Client: A tyrosine stands out on a strand of my target site, in the cell division protein ZapA from Clostridiaceae.

The target sequence is: MNVITIKISGIDYNLKGEESEEYLNEVASYVDKKLKSLMDNNKKLSVSSASVLTAMNVVDDVFKSQSKLLSLTENISKLEQRELELTDQLEVLKKQLIHMENYNDELKSKITYLESETNEKTDQEEVIKLQDQNKVFEESGKAYLKENRELKVDNKELKFQLQSAKYKLIDMQHRLLENQIDLVKIKKEKNPLIVDKAK

The starting minibinder, 76 residues long, is: SINGASLSRGVLLAAILLAVAIADALEALGSDEEQEAVVDFRYPNDDDPDRIDTLRVTVTVPPGGGIPTIELRRVN

Structure prediction before any mutation:
């Protein structure tokens, strides 16, 4: 247990906690600053009233930050899933392209062989058919390459968005969003003589 | 995290503010004896949102205008 003496609204307190003395002093200083600012702007507020009002504002900020953290976490998960889907699509297209290249090479070999056989009339019809098939596959290959380039650009953009979201999440790490403050307990303890209704 | 991570600034701010309000209320009683109030402050665990951790806030106000004590202790 670390023990420090802090001053809040001119009153000394012995603060005991498991956190470092530096951290406890930092938080206590921030408490004093917030209370002083609120009470300076409204001279009728008691320390108890100002403390409850400030605690409610802190709770509201905690809930808002927690909601933002959850939203960012969900967005990261969605982007990661989309990246996996695009990667799978790229692999399918790559395999199709390889298959088409192999078939194109086979057709080119058949055309070369048939062209060397100049004495076959029906072979000229087959050469034209193979040339047409080759042309269709060449155009399909160009379409796959175009789609592959477009998907690579999209993948790079998604990776950038994912990294940006991860940096935002790291920035939020210093804000522990975790607490529900039981305002009923705060009201009950603020004025024990008035709290008889809670019994 | 639980394994030595600092309590969040928001948890500590709220706990200290609650303790100050309690100390003010205890001083208003005007007792000749030392007064003590213990309040368990519950907050969601950082690593497991279904888990609720407890910060025990103990406020001690001595008689005769002595310095109040605020103790913040994690309880599970």
């Amino acid at each position: 247990m670390n023990v420090i003496t802090i001053k809040i609204s001119g009153i000394d307190y012995n603060l005991k906690g498991e956190e470092s003395e530096e951290y406890l002093n930092e938080v206590a200083s921030y408490v004093d600053k917030k209370l002083k600012s609120l009470m300076d702007n409204n001279k009728k507020l008691s320390v108890s009233s100002a403390s409850v009002l400030t605690a409610m504002n802190v709770v509201d900020d905690v809930f808002k930050s927690q909601s933002k953290l959850l939203s960012l976490t969900e967005n990261i998960s969605k982007l990661e899933q989309r990246e996996l889907e695009l990667t799978d699509q790229l692999e399918v297209l790559k395999k199709q392209l390889i298959h088409m290249e192999n078939y194109n090479d086979e057709l080119k070999s058949k055309i070369t062989y048939l062209e060397s056989e100049t004495n076959e009339k029906t072979d000229q019809e087959e050469v034209i058919k193979l040339q047409d098939q080759n042309k269709v596959f060449e155009e399909s290959g160009k379409a796959y390459l175009k789609e592959n380039r477009e998907l690579k650009v999209d993948n790079k953009e998604l990776k950038f968005q994912l990294q940006s979201a991860k940096y935002k999440l790291i920035d939020m790490q210093h804000r522990l969003l975790e607490n529900q403050i039981d305002l009923v307990k705060i009201k009950k303890e603020k004025n024990p003589l008035i709290v008889d209704k809670a019994k | 995290s639980i394994n030595g991570a600092s309590l969040s600034r928001g948890v500590l701010l709220a706990a200290i503010l609650l303790a100050v309000a309690i100390a003010d209320a205890l001083e208003a009683l005007g007792s000749d004896e030392e007064q003590e109030a213990v309040v368990d402050f519950r907050y969601p665990n950082d690593d497991d949102p279904d888990r609720i951790d407890t910060l025990r806030v103990t406020v001690t106000v001595p008689p005769g205008g002595g310095i109040p004590t605020i103790e913040l202790r994690r309880v599970n």

How do they meet?

Consultant: The structures are modeled, and every verdict on binding is a prediction drawn from them, with nothing measured. Your tyrosine is ZapA's Y13, touched by binder V20, I67, P68 and I70. The binder's third strand pairs with the backbone of target N14 and K16, while its first helix lies against ZapA's helices. This design is the current lead.

Client: What does S6Y/F41M do to the binder?

Consultant: It ranks about the same. Early in the first helix, tyrosine trades serine's hydrogen bond to target E19 for packing against E19 and Y23, perhaps an even exchange, and the pose shifts. Position 41, on the first strand, makes no lasting contact either way.

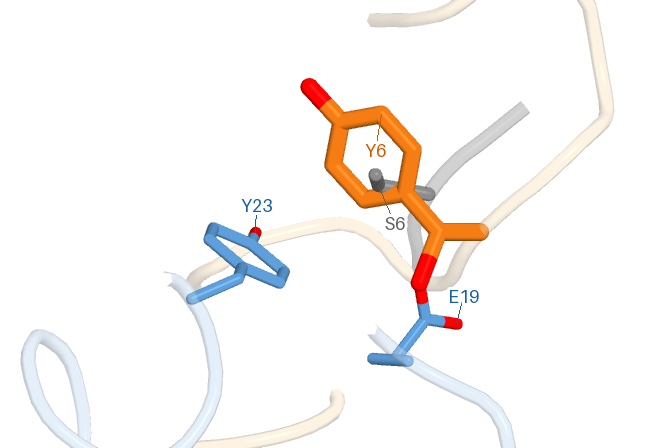
S6Y near target E19 and Y23, old binder overlaid on the new pose, with the old side chain gray, the new orange and target residues blue. The close-ups each come from a single predicted structure, whose polar contacts are dashed; the text follows the consensus of the predictions, so the two can differ.

Client: And D24E, farther along that helix?

Consultant: The ranking holds. The longer glutamate still hydrogen-bonds to target S48, and also reaches its backbone and neighboring V47. The binder shifts, bringing its A23 against target Y13, but these additions bring no predicted advantage.

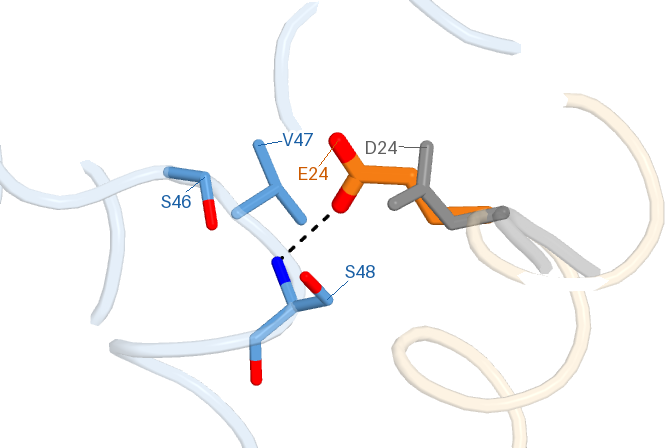
D24E beside target S46, V47 and S48.

Client: What about R73L on the third strand?

Consultant: Neither a predicted gain nor a loss. Leucine rests against target M1 as arginine does, suggesting the charge is dispensable. Binder S6 loses its hydrogen bond to target E19.

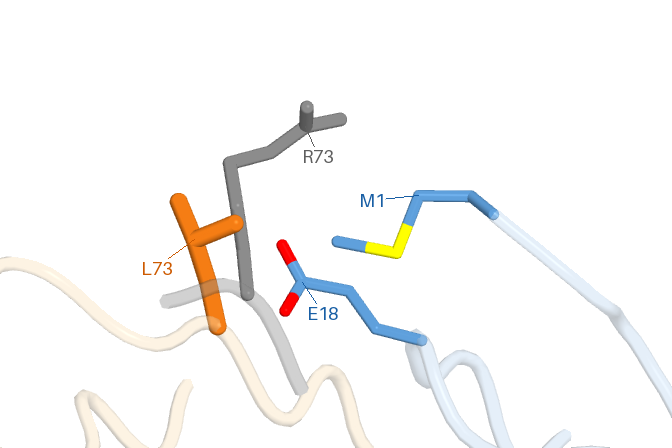
R73L with target M1 and E18.

Client: How does S6E fare?

Consultant: It ranks level with the current lead. Glutamate replaces the hydrogen bond to target E19 with packing, placing like charges close together. The pose shifts, which may soften the repulsion.

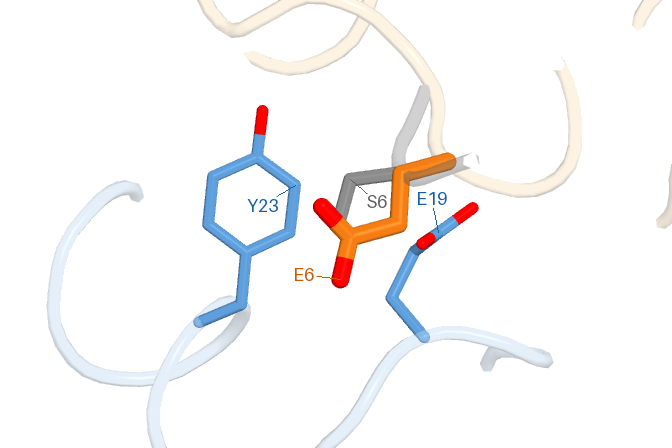
S6E near target E19 and Y23.

Client: And V20Y/R73H?

Consultant: This mutant ranks worse, and has no reliable pose from which to read contacts. In the current lead, V20 fits against target I8 and Y13, where a tyrosine may be too bulky. The histidine, at the position touching target M1, could also contribute.

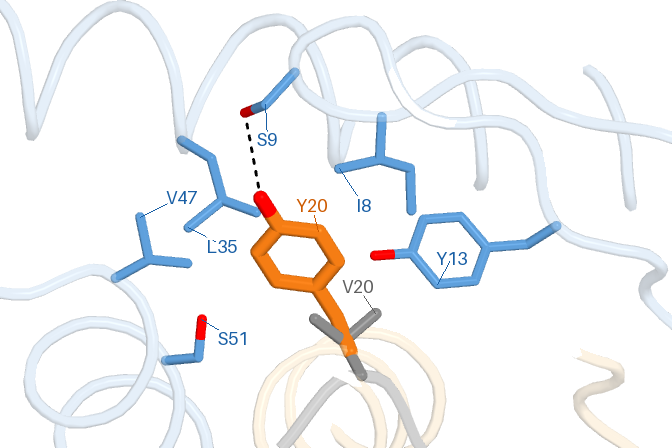
V20Y among target I8, Y13, L35 and S51.

Client: What happens with L17W/I70D?

Consultant: A large predicted loss, with no dependable placement of the binder. L17 normally nestles among target V31, L35, S51, T54 and A55, while I70 covers target Y13 and L15. Tryptophan could overcrowd the first site and aspartate could bury a charge in the second, but their effects cannot be separated.

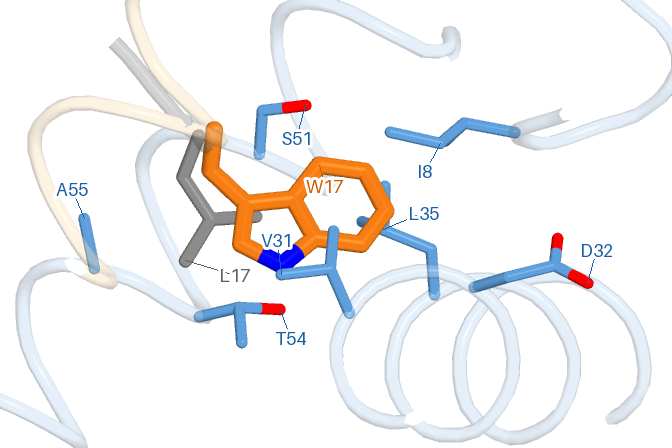
L17W overlaid on the earlier pose, among target V31, L35, S51, T54 and A55.

Client: What does T69Q do?

Consultant: It leaves the ranking much as it is. On the pairing strand, threonine touches target N14 and K16. In a shifted pose, glutamine adds a hydrogen bond to N14 but gives up K16, plausibly a balanced trade.

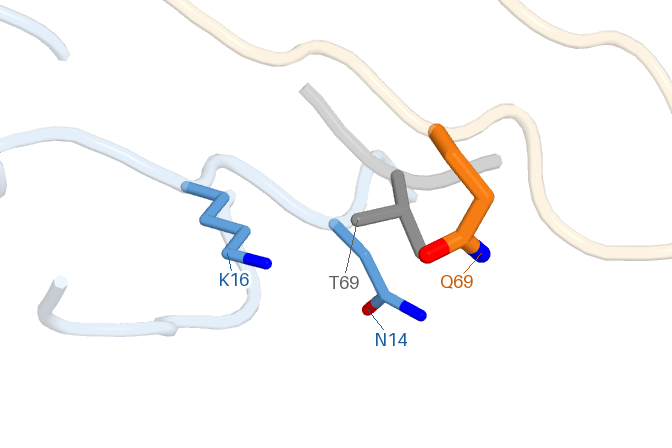
T69Q beside target N14 and K16.

Client: And A21E/I70K?

Consultant: It ranks far worse, and its pose is uncertain. Glutamate replaces a small helix residue lying against target S48, while lysine brings charge to the position covering target Y13 and L15. Both charges at 70 now accompany large losses, hinting that it needs a nonpolar side chain.

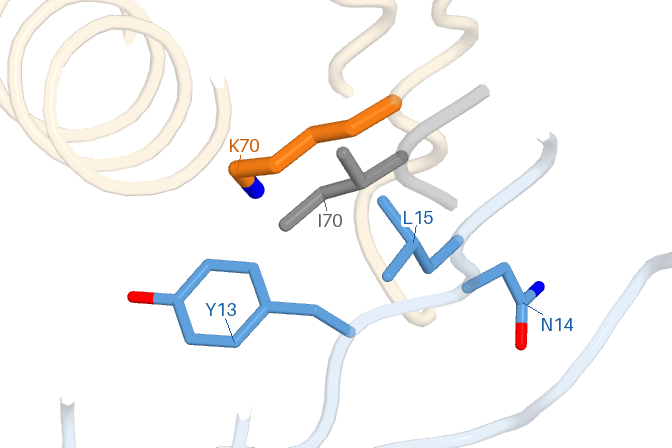
I70K with target Y13, N14 and L15.

Client: How about A5G/Y43T?

Consultant: No appreciable change. Glycine removes a faint helix contact with target E19, and threonine on the first strand grazes target K185, where tyrosine has no steady partner. Hydrogen bonds from binder S6 to target E19 and binder L7 to target Y23 disappear without evident cost.

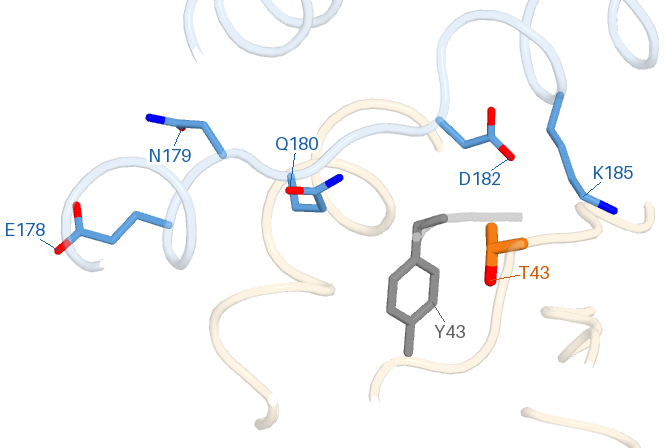
Y43T near target Q180, D182 and K185.

Client: What of A23S?

Consultant: The prediction is essentially unchanged. Alanine and serine both merely brush target Y13 from the helix, so the hydroxyl seems to have little to do.

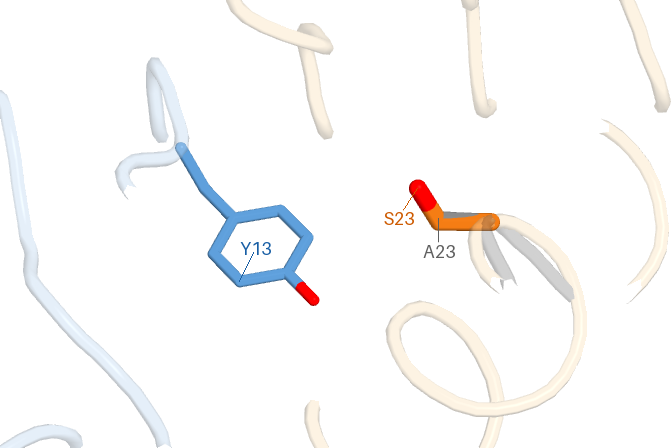
A23S beside target Y13, old binder overlaid on the new pose.

Client: And D46E, in a loop?

Consultant: It ties with the current lead. Neither acid keeps hold of ZapA. As the pose shifts, binder R9 meets target L177, and binder S6 loses its bond to target E19.

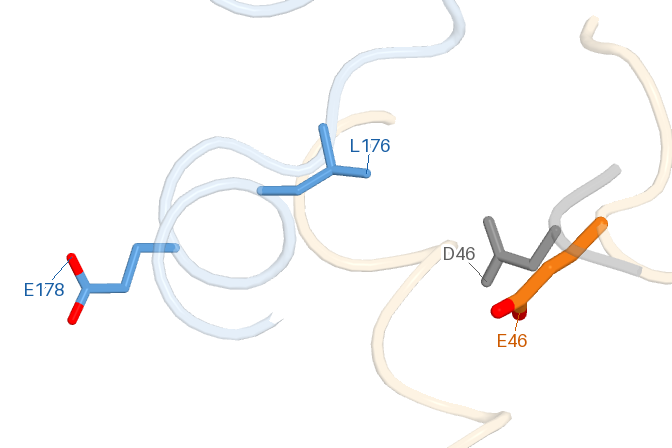
D46E with target L176 and E178.

Client: What does S6I do?

Consultant: It ranks far better and becomes the current lead. Serine's hydrogen bond to target E19 gives way to isoleucine packing against target V62 and Q66. The binder repositions: its N3 meets target Q66 and its A21 gains a backbone hydrogen bond to target S48, while its L7 and R9 lose theirs around target E19 and Y23. A branched aliphatic side chain probably suits this helical surface, which neither tyrosine nor glutamate engages.

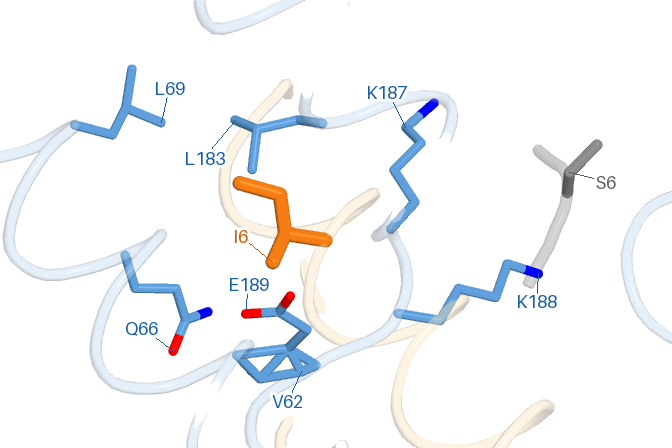
S6I near target V62, Q66 and L69, old binder overlaid on the new pose.

Client: With I6 in place, how does S8M/A25E compare?

Consultant: A predicted gain, so both helix substitutions carry forward. Where alanine hardly reaches target S48, glutamate packs against it and forms a hydrogen bond. Binder A21 and D24 each give up a bond to that serine as the pose adjusts. Position 8 has no stable contact before or after, making E25 the likelier cause, though no mutant isolates it.

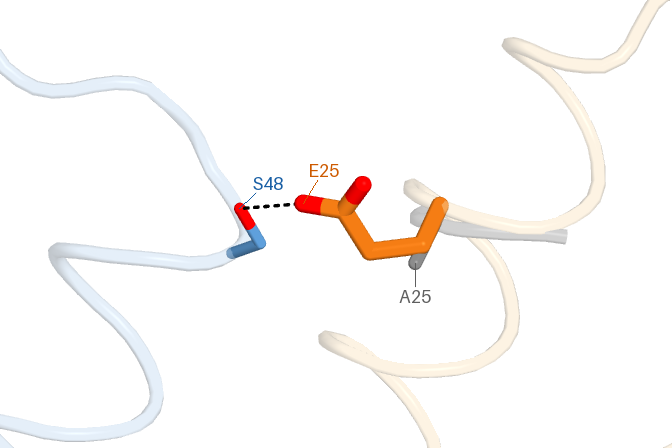
A25E beside target S48.

Client: And A23W/P68N?

Consultant: This pair ranks far worse. Tryptophan turns a glancing contact into packing on target I11 and Y13, and asparagine keeps proline's contacts with target Y13 and N14. The binder shifts, its I67 leaving target D12 and its D24 regaining a bond to target S48. The contacts alone do not explain so large a loss; added bulk or a floppier loop might.

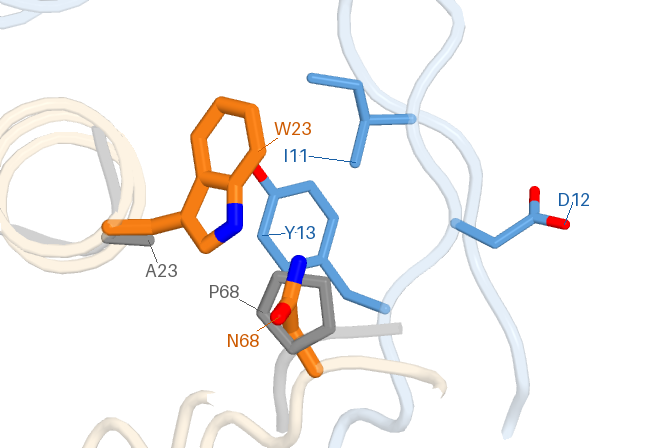
A23W/P68N near target I11, D12 and Y13, old binder overlaid on the new pose.

Client: What about P68K/I70N?

Consultant: The predicted loss is large. Lysine preserves proline's contacts and the backbone pairing survives, but asparagine loses isoleucine's packing on target Y13 and L15. Binder V20 also leaves target I8, and binder I67 leaves target D12. Pairing seems insufficient without nonpolar cover, although removing proline may contribute.

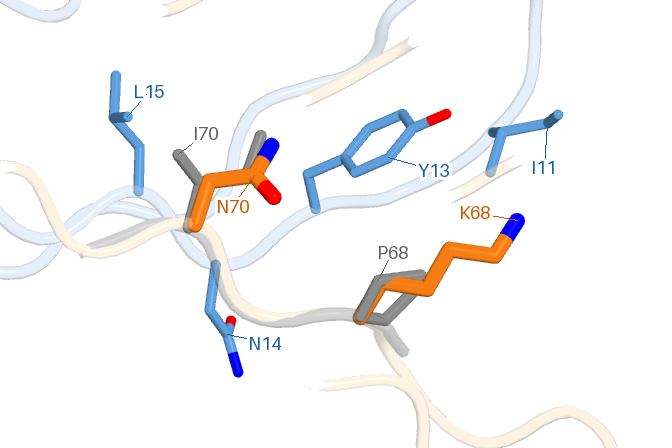
P68K/I70N with target Y13, N14 and L15, old binder overlaid on the new pose.

Client: How does L13A/F41I fare?

Consultant: It ranks better, and both substitutions join the current lead. In mid-helix, alanine keeps leucine's contacts with target Y30 and V58 but drops V27. The pose shifts and binder L17 picks up target L35, so the smaller residue may let the helix settle. Position 41 still has no steady contact, yet an indirect contribution remains possible.

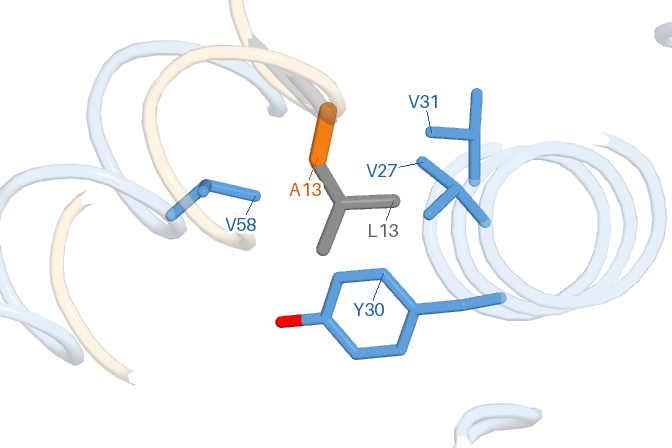
L13A among target V27, Y30, V31 and V58, old binder overlaid on the new pose.

Client: And A5E/A14V?

Consultant: It ranks about the same, so the current lead stays. Valine firms up alanine's slight contact with target A55 and V58, while glutamate newly skims target Y23 and Q180. The binder shifts and its I2 leaves target Q173, possibly canceling any benefit.

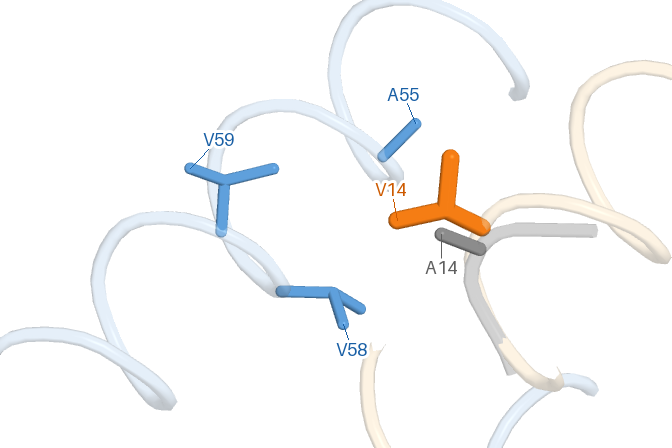
A14V near target A55, V58 and V59.

Client: What does R9V/A13M do?

Consultant: No predicted gain or loss. Valine, like arginine, only grazes target Y23. Methionine adds target V31 to alanine's contacts, but in the shifted pose binder I16 loses that same residue and binder L17 loses target L35. Extra bulk here appears simply to redistribute packing.

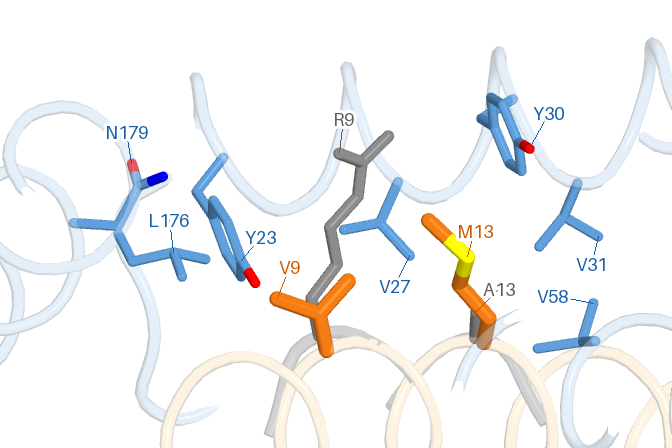
R9V/A13M among target Y23, Y30, V31 and V58.

Client: Which design ranks best overall?

Consultant: The one carrying S6I/S8M/L13A/A25E/F41I, which ranks far better than the start and has a confidently predicted interface.

Its sequence is: SINGAILMRGVLAAAILLAVAIADELEALGSDEEQEAVVDIRYPNDDDPDRIDTLRVTVTVPPGGGIPTIELRRVN

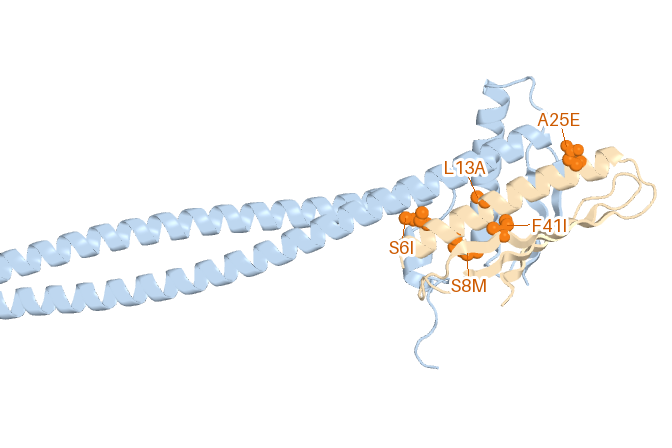
The whole complex, with ZapA pale blue, the binder pale orange and side chains that differ from the start as orange spheres.

Client: So what does this target want from a binder?

Consultant: The predictions favor a largely nonpolar helix face beside a paired strand. On the helix, the clearest preference is isoleucine at 6, against target V62, S65 and L176. Evidence from paired substitutions supports medium aliphatic residues at 17 and 20, alanine as sufficient at 13, and glutamate at 25 to hydrogen-bond with target S48.

Along the strand and its preceding loop, they favor keeping binder P68, I70 and L72, whose backbones pair with target N14 and K16 while their side chains cover target Y13 and L15. Positions 69 and 73 tolerate some change.

They disfavor charged or polar residues at 70, large aromatics at 17, 20 or 23, and replacing P68, although each of those warnings rests on double mutants.